The starting design was a 65-residue minibinder of two helices, set against 5-formyltetrahydrofolate cyclo-ligase from Bacillota.

Target: MAKDELRRRLKQERRAVPEALREEWDQALCEHLTGWEVYREAKRCMTYLAFAWEINTWPLVKRMWKDGKEVYVPVTRPGRRLVPLLFGPDTKLAKAPFGMEEPVDSPELHPGELDLVIVPGLAFSPEGYRIGFGGGYYDRFLPQAGGVSVGVCYSQFIQPLPVEPWDVPVEYLCTELGIRRKQFPSEEITP

Starting binder: SNEEYYNKNVKIGDEIMTVIMAIEQILASGKLGKKERKEIERLVKEYRKLDRKEDKVLKEWNASQ

Predicted structure:
Amino acid sequence: MAKDELRRRLKQERRAVPEALREEWDQALCEHLTGWEVYREAKRCMTYLAFAWEINTWPLVKRMWKDGKEVYVPVTRPGRRLVPLLFGPDTKLAKAPFGMEEPVDSPELHPGELDLVIVPGLAFSPEGYRIGFGGGYYDRFLPQAGGVSVGVCYSQFIQPLPVEPWDVPVEYLCTELGIRRKQFPSEEITP
Amino acid sequence: SNEEYYNKNVKIGDEIMTVIMAIEQILASGKLGKKERKEIERLVKEYRKLDRKEDKVLKEWNASQ
Repeated sequence: MAKDELRRRLKQERRAVPEALREEWDQALCEHLTGWEVYREAKRCMTYLAFAWEINTWPLVKRMWKDGKEVYVPVTRPGRRLVPLLFGPDTKLAKAPFGMEEPVDSPELHPGELDLVIVPGLAFSPEGYRIGFGGGYYDRFLPQAGGVSVGVCYSQFIQPLPVEPWDVPVEYLCTELGIRRKQFPSEEITP
Repeated sequence: SNEEYYNKNVKIGDEIMTVIMAIEQILASGKLGKKERKEIERLVKEYRKLDRKEDKVLKEWNASQ
């Protein structure tokens, strides 16, 4: 199946998840992430701000502020680049395309200074490859990023995916069922 | 509140994604006759209306910070 057709099918499936289940699973994801040793040790965390039926990261951001984390949000720049901008409790937001928000008058961070990157996607493979909305923004970003990367996804959207030479896998996957390291070609991660 | 803002943003976002997916489906058909072009124009107008609604929600949130 071509990636564009797969994206279209996945978008429809994501919209079909009942709101009550999304609320339950989003809470479970937040609990898994905030209870994770990598999160507890991280100081500079990057997370997207949820839009539409994306996994809701707003409770996670609030928890990160409470835990004393520096929170950075991705902002698009020309050349399909993502730049982390500081997002504090008093930071105002400006609108970006498709309901994305970006901090107003906030400092940029060099991606190499991040400790933890929370990565969205429509689906992830067990090996950590993702399919997103297109454009390859995280594939360009992740090689520059410091720290640990974790893809967030409901468990039903973990599936085999087509992989291109330029695709960059995340190191961990977080679902409503917990956090697991990506699979390696020579090893089984599950029991 | 953060919860109130999220709830409004989610509803608008779902409507925006519905409009975008409808446009993508027409384009993927490979057929762009008069009927299809007129439907795309209607969908673009709907997108612009939703975009303005989001501007209002964001302005309200910024004012509450």

The first helix ran from the target's W58, past its aromatic F51 and W53, to a helix bearing K11 and R15. The second followed the target's loop from K92 to G99, with binder D51 and D55 forming salt bridges to K95. All structures here were predicted, and every verdict on binding was computed from them rather than measured.

## Step 1: V10R and D14E

Binder V10 only grazed the target's A52, and D14 lay loosely by R15, A52 and W53. With both changes included, the binder was predicted to outbind the starting design by a wide margin, and it became the parent sequence, the basis for further changes.

R10 formed a salt bridge with the target's D26, hydrogen-bonded to the A52 backbone and rested against N56, though it also approached the like-charged R22. E14 paired with R22 and settled against A52 and W53. The longer side chains probably reached partners the shorter ones could not, but their contributions were not separated.

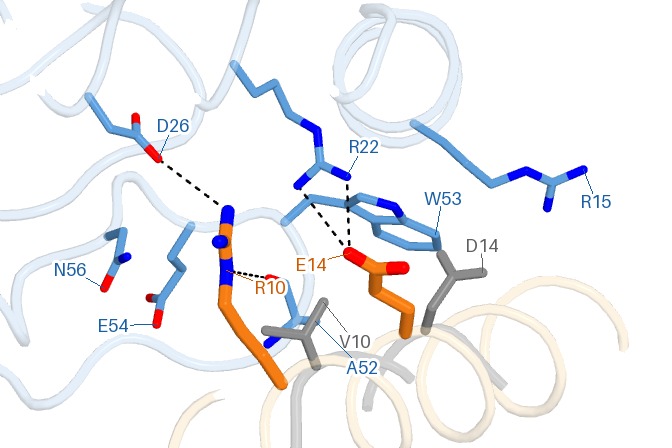
V10R and D14E near target R22, D26, A52, W53 and N56, with old side chains gray, new ones orange and target residues blue. In every panel, a dashed line is a polar contact in that particular model; the text follows the consensus of the predictions, so the two can differ.

## Step 2: E3Y and E14D

Binder E3 brushed the target's K62, while E14 held the salt bridge to R22. The modelled variant bound less tightly than the parent sequence and was set aside.

Y3 found no lasting partner. D14 touched A52 and hydrogen-bonded to the W53 backbone but lost R22. Aspartate, one carbon shorter, plausibly fell short, although E3Y may have contributed.

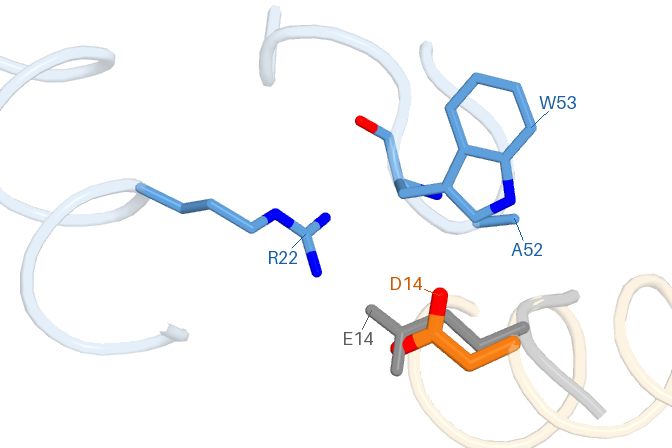
E14D beside target R22, A52 and W53.

## Step 3: K11N and N62F

Binder K11 paired with the target's E19, close to R22. N62 lay against K92 and hydrogen-bonded to the L93 backbone. The variant was predicted to engage the target far less strongly than the parent sequence and was dropped.

No reliable binding position emerged. Asparagine lacks lysine's charge and phenylalanine lacks a hydrogen-bonding side chain, so either change could have removed an anchor.

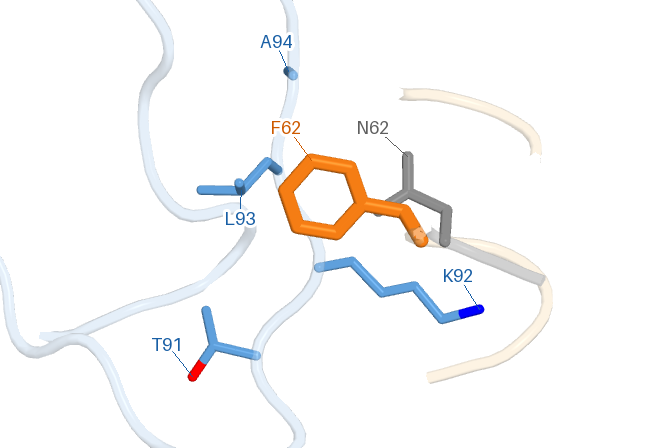
N62F, overlaid on the parent's pose, near target K92 and L93.

## Step 4: Y5E, K11H and L58G

Binder Y5 leaned on the target's W58 and hydrogen-bonded to E101, K11 paired with E19, and L58 covered L93, A94 and K95. With these changes, the binder was expected to fall far below the parent sequence, which was retained.

The model could not place it with confidence. Glutamate may have repelled E101, histidine is mostly uncharged, and glycine both removes packing surface and destabilizes helices.

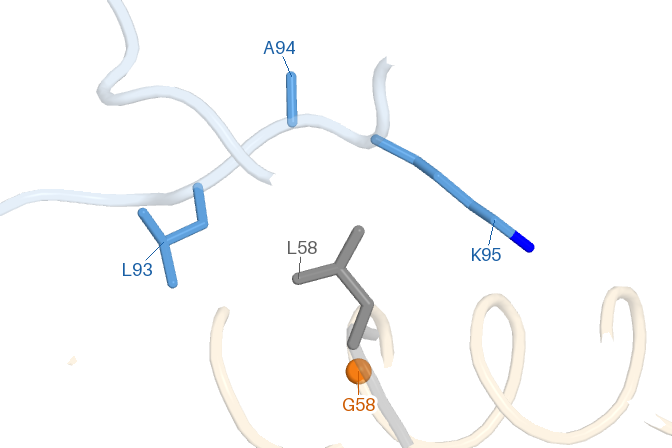
L58G, overlaid on the parent's pose, near target L93, A94 and K95.

## Step 5: T18V

Binder T18 made only glancing contact with the target's R15 and W53. Taken alone, T18V was predicted to bind about as tightly as the parent sequence and was not adopted here.

V18 sat more snugly against both residues. Exchanging a hydroxyl for a methyl preserves size and branching, which may explain the indifference.

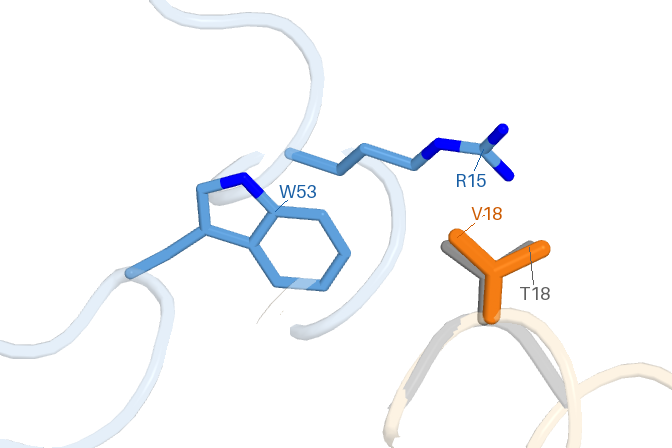
T18V beside target R15 and W53.

## Step 6: R10E, K11Y and E14W

Binder R10, K11 and E14 formed salt bridges with the target's D26, E19 and R22, respectively. In the computed comparison, the variant engaged the target far more weakly than the parent sequence and was discarded.

Its placement was uncertain. The changes removed the charges behind these pairings, put an acid near D26 and added bulky rings, so the charged patch probably no longer had a match.

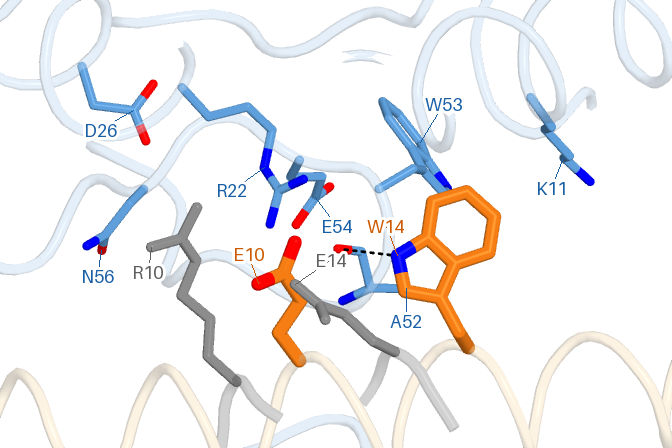
R10E and E14W near target R22, D26, A52, W53 and N56.

## Step 7: T18V, Y47F and E54R

Binder T18 skimmed the target's R15 and W53, and Y47 skimmed F98. Binder E54 rested on K95, near the like-charged E101. With all three changes, the binder was predicted to outbind the parent sequence and took its place.

R54 formed a salt bridge with E101, hydrogen-bonded to the G99 backbone and touched F51 and K95. V18 fitted as in step 5, and F47 had no persistent contact. Turning repulsion into attraction is an appealing explanation, but E54R was never tested alone.

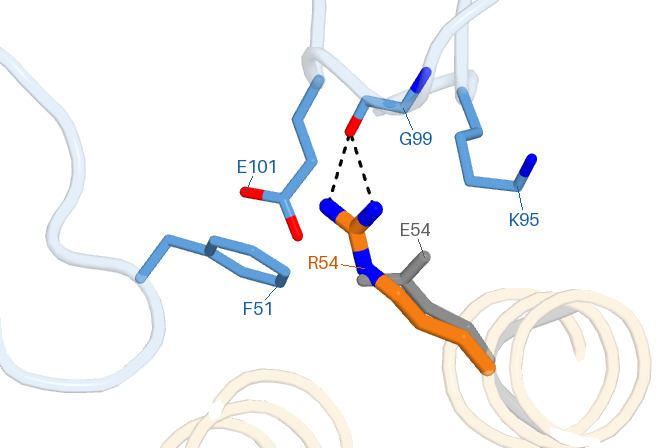
E54R among target F51, K95, G99 and E101.

## Step 8: N9L

Binder N9 hydrogen-bonded to the target's E101. This single change was predicted to give tighter binding than the parent sequence and was carried forward.

L9 lay against E101 without the hydrogen bond, and binder Y5 lost its own bond to that residue. Nearby, binder N2 reached the target's P89 backbone, E3 met W58 and Y6 met L49. Leucine favors helices more than asparagine does, and it may have steadied this end of the binder.

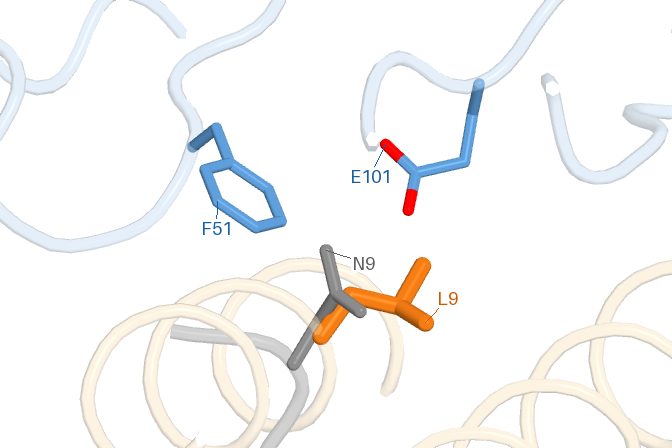
N9L beside target F51 and E101.

## Step 9: R54Y

Binder R54 paired with the target's E101 and bonded to the G99 backbone, but lay near the positive K95. The modelled variant engaged the target about as strongly as the parent sequence, which stayed in place.

Y54 rested against F51 and hydrogen-bonded to E101. Aromatic packing and a neutral hydrogen bond apparently compensated for the salt bridge.

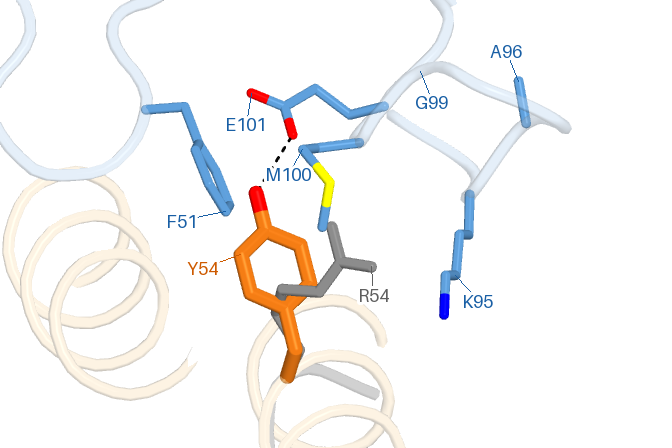
R54Y among target F51, K95, G99 and E101.

## Step 10: G13F, M17L and R54F

Binder G13 lay just off the target's F51 and A52, M17 nestled among K11, F51, A52 and W53, and R54 paired with E101. Carrying these changes, the binder was expected to underperform the parent sequence severely and was dropped.

No dependable complex was predicted. A ring at position 13 may have crowded the target's loop, branched leucine may have fitted less well than flexible methionine, and F54 could not hydrogen-bond to E101.

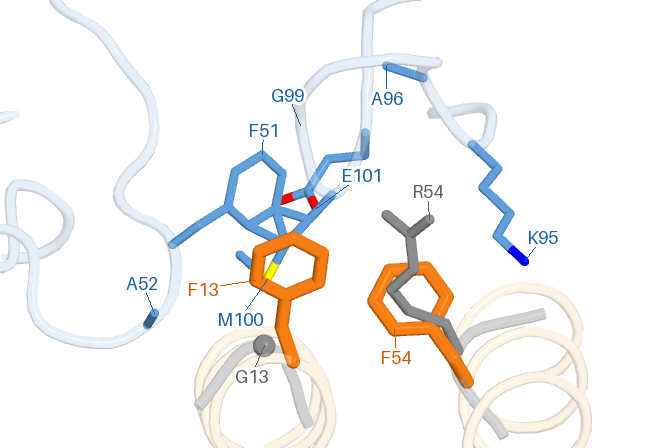
G13F and R54F near target F51, A52, K95 and E101.

## Step 11: E14Y and M21S

Binder E14 paired with the target's R22, and M21 lay across K11, Q12 and W53. The variant was predicted to bind far less tightly than the parent sequence and was not kept.

Y14 touched R15, A52 and W53 but could not replace the salt bridge, and S21 merely grazed R15. Binder K11 also lost the target's E19. The loss of both charge pairing and methionine's bulk was the likely cause.

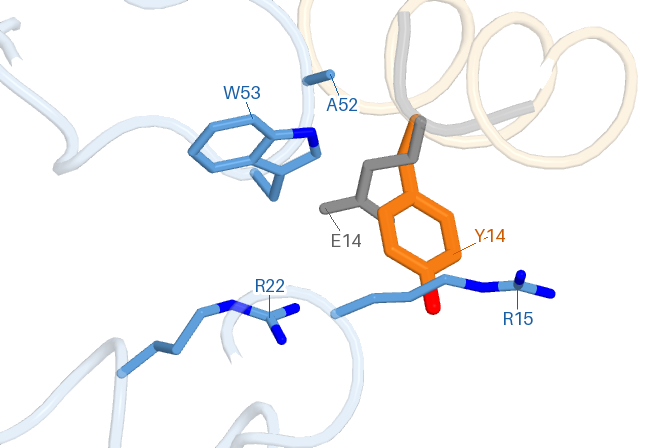
E14Y beside target R15, R22, A52 and W53.

## Step 12: R10L and G13F

Binder R10 now rested against the target's A50 and N56, and G13 remained just off F51 and A52. Modelled engagement was far weaker than for the parent sequence, and the variant was set aside.

Its binding position was unresolved. G13F had also featured in step 10, suggesting little room at that site, though it was never isolated and R10L may have mattered too.

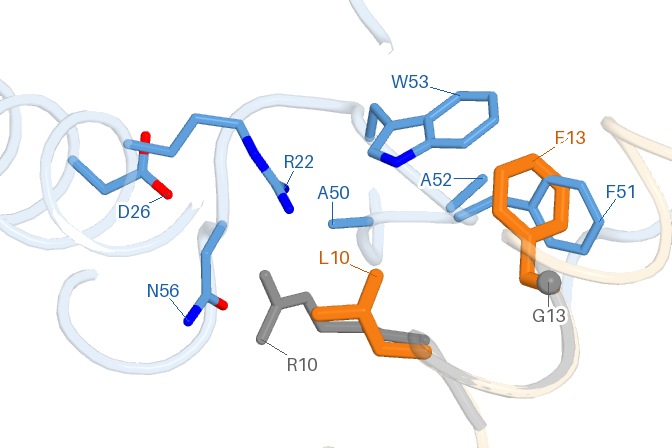
R10L and G13F, overlaid on the parent's pose, near target A50, F51, A52 and N56.

## Step 13: M21Y and W61R

Binder M21 contacted the target's K11, Q12 and W53. W61 lay against W58, F87 and L93 and hydrogen-bonded to the T91 backbone. With this pair included, the binder was predicted to underperform the parent sequence, which was retained.

Y21 touched K11 and R15 but left W53. R61 bonded to the P89 and T91 backbones and kept L93, but lost W58 and F87. Polar contacts seemingly could not make up for the lost aromatic packing.

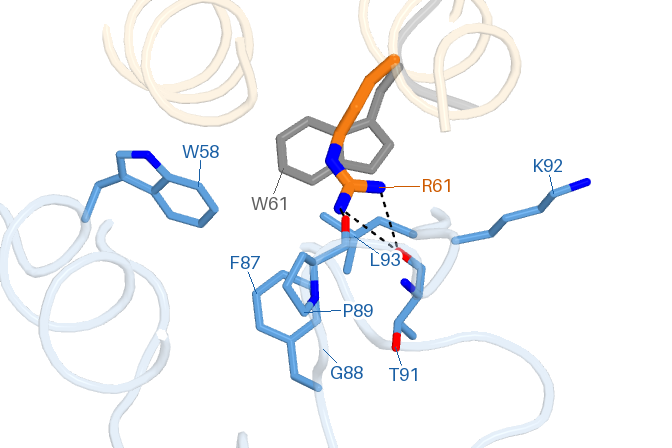
W61R among target W58, F87, P89, T91 and L93.

## Step 14: N2S and R54Y

Binder N2 touched the target's W58 and bonded to the P89 backbone, while R54 paired with E101. The variant was predicted to bind more tightly than the parent sequence and replaced it.

S2 kept only W58. Y54 lay against F51, F98 and E101, hydrogen-bonding to the last, while binder Y6 gained a bond to T57 and I16 reached F98. Since R54Y alone had made little difference, N2S appeared to matter in this combination, although its own contacts did not explain why.

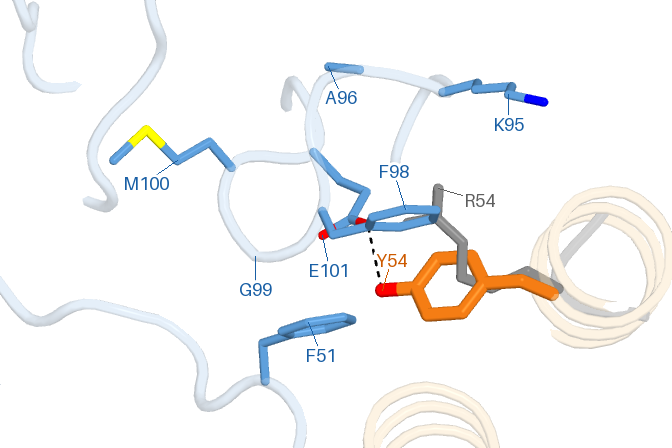
R54Y among target F51, K95, F98 and E101.

## Step 15: D55M

Binder D55 rested against the target's K95. The variant's predicted engagement was about as strong as that of the parent sequence, and the change was not adopted.

M55 extended over K95, A96 and P97, but binder I16 lost F98 and L58 lost E101. Gains and losses may have cancelled.

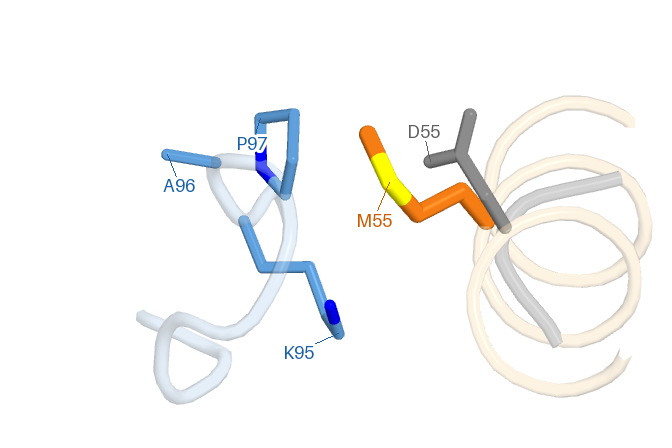
D55M beside target K95, A96 and P97.

## The resulting design

The best design came from step 14 and carried N2S, N9L, V10R, D14E, T18V, Y47F and E54Y. Its interface was modelled with confidence, and it was predicted to bind far better than the start.

Final binder: SSEEYYNKLRKIGEEIMVVIMAIEQILASGKLGKKERKEIERLVKEFRKLDRKYDKVLKEWNASQ

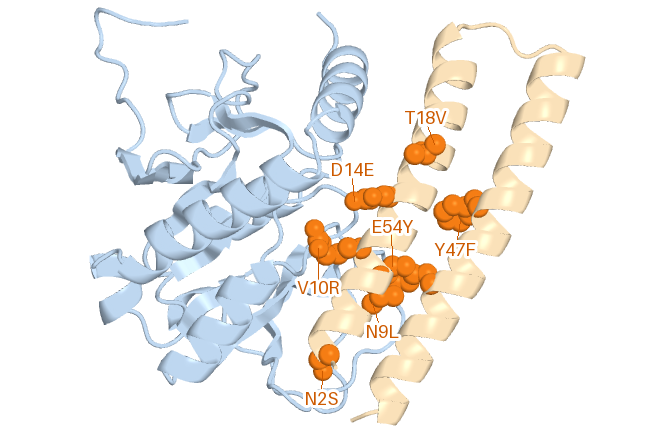
The final complex, with the target pale blue, the binder pale orange and side chains that differ from the start as orange spheres.

On the first helix, the predictions favored long charged side chains: arginine at binder position 10 by the target's A50 and N56, lysine at 11 facing E19, and glutamate at 14 reaching R22. They also favored leucine at 9 and designs that kept Y6 against W58, glycine at 13, and methionines at 17 and 21 around W53.

On the second helix, the favored designs placed a hydrogen-bond donor, tyrosine or arginine, at 54 opposite the target's E101, and kept L58, W61 and N62 along the K92–K95 loop. Binder positions 18 and 55 tolerated the nonpolar replacements tried. The predictions argued against shortening or neutralizing the charged trio, putting a ring at 13, or stripping nonpolar bulk from 21, 58 or 61, although each of these warnings came from changes made in combination.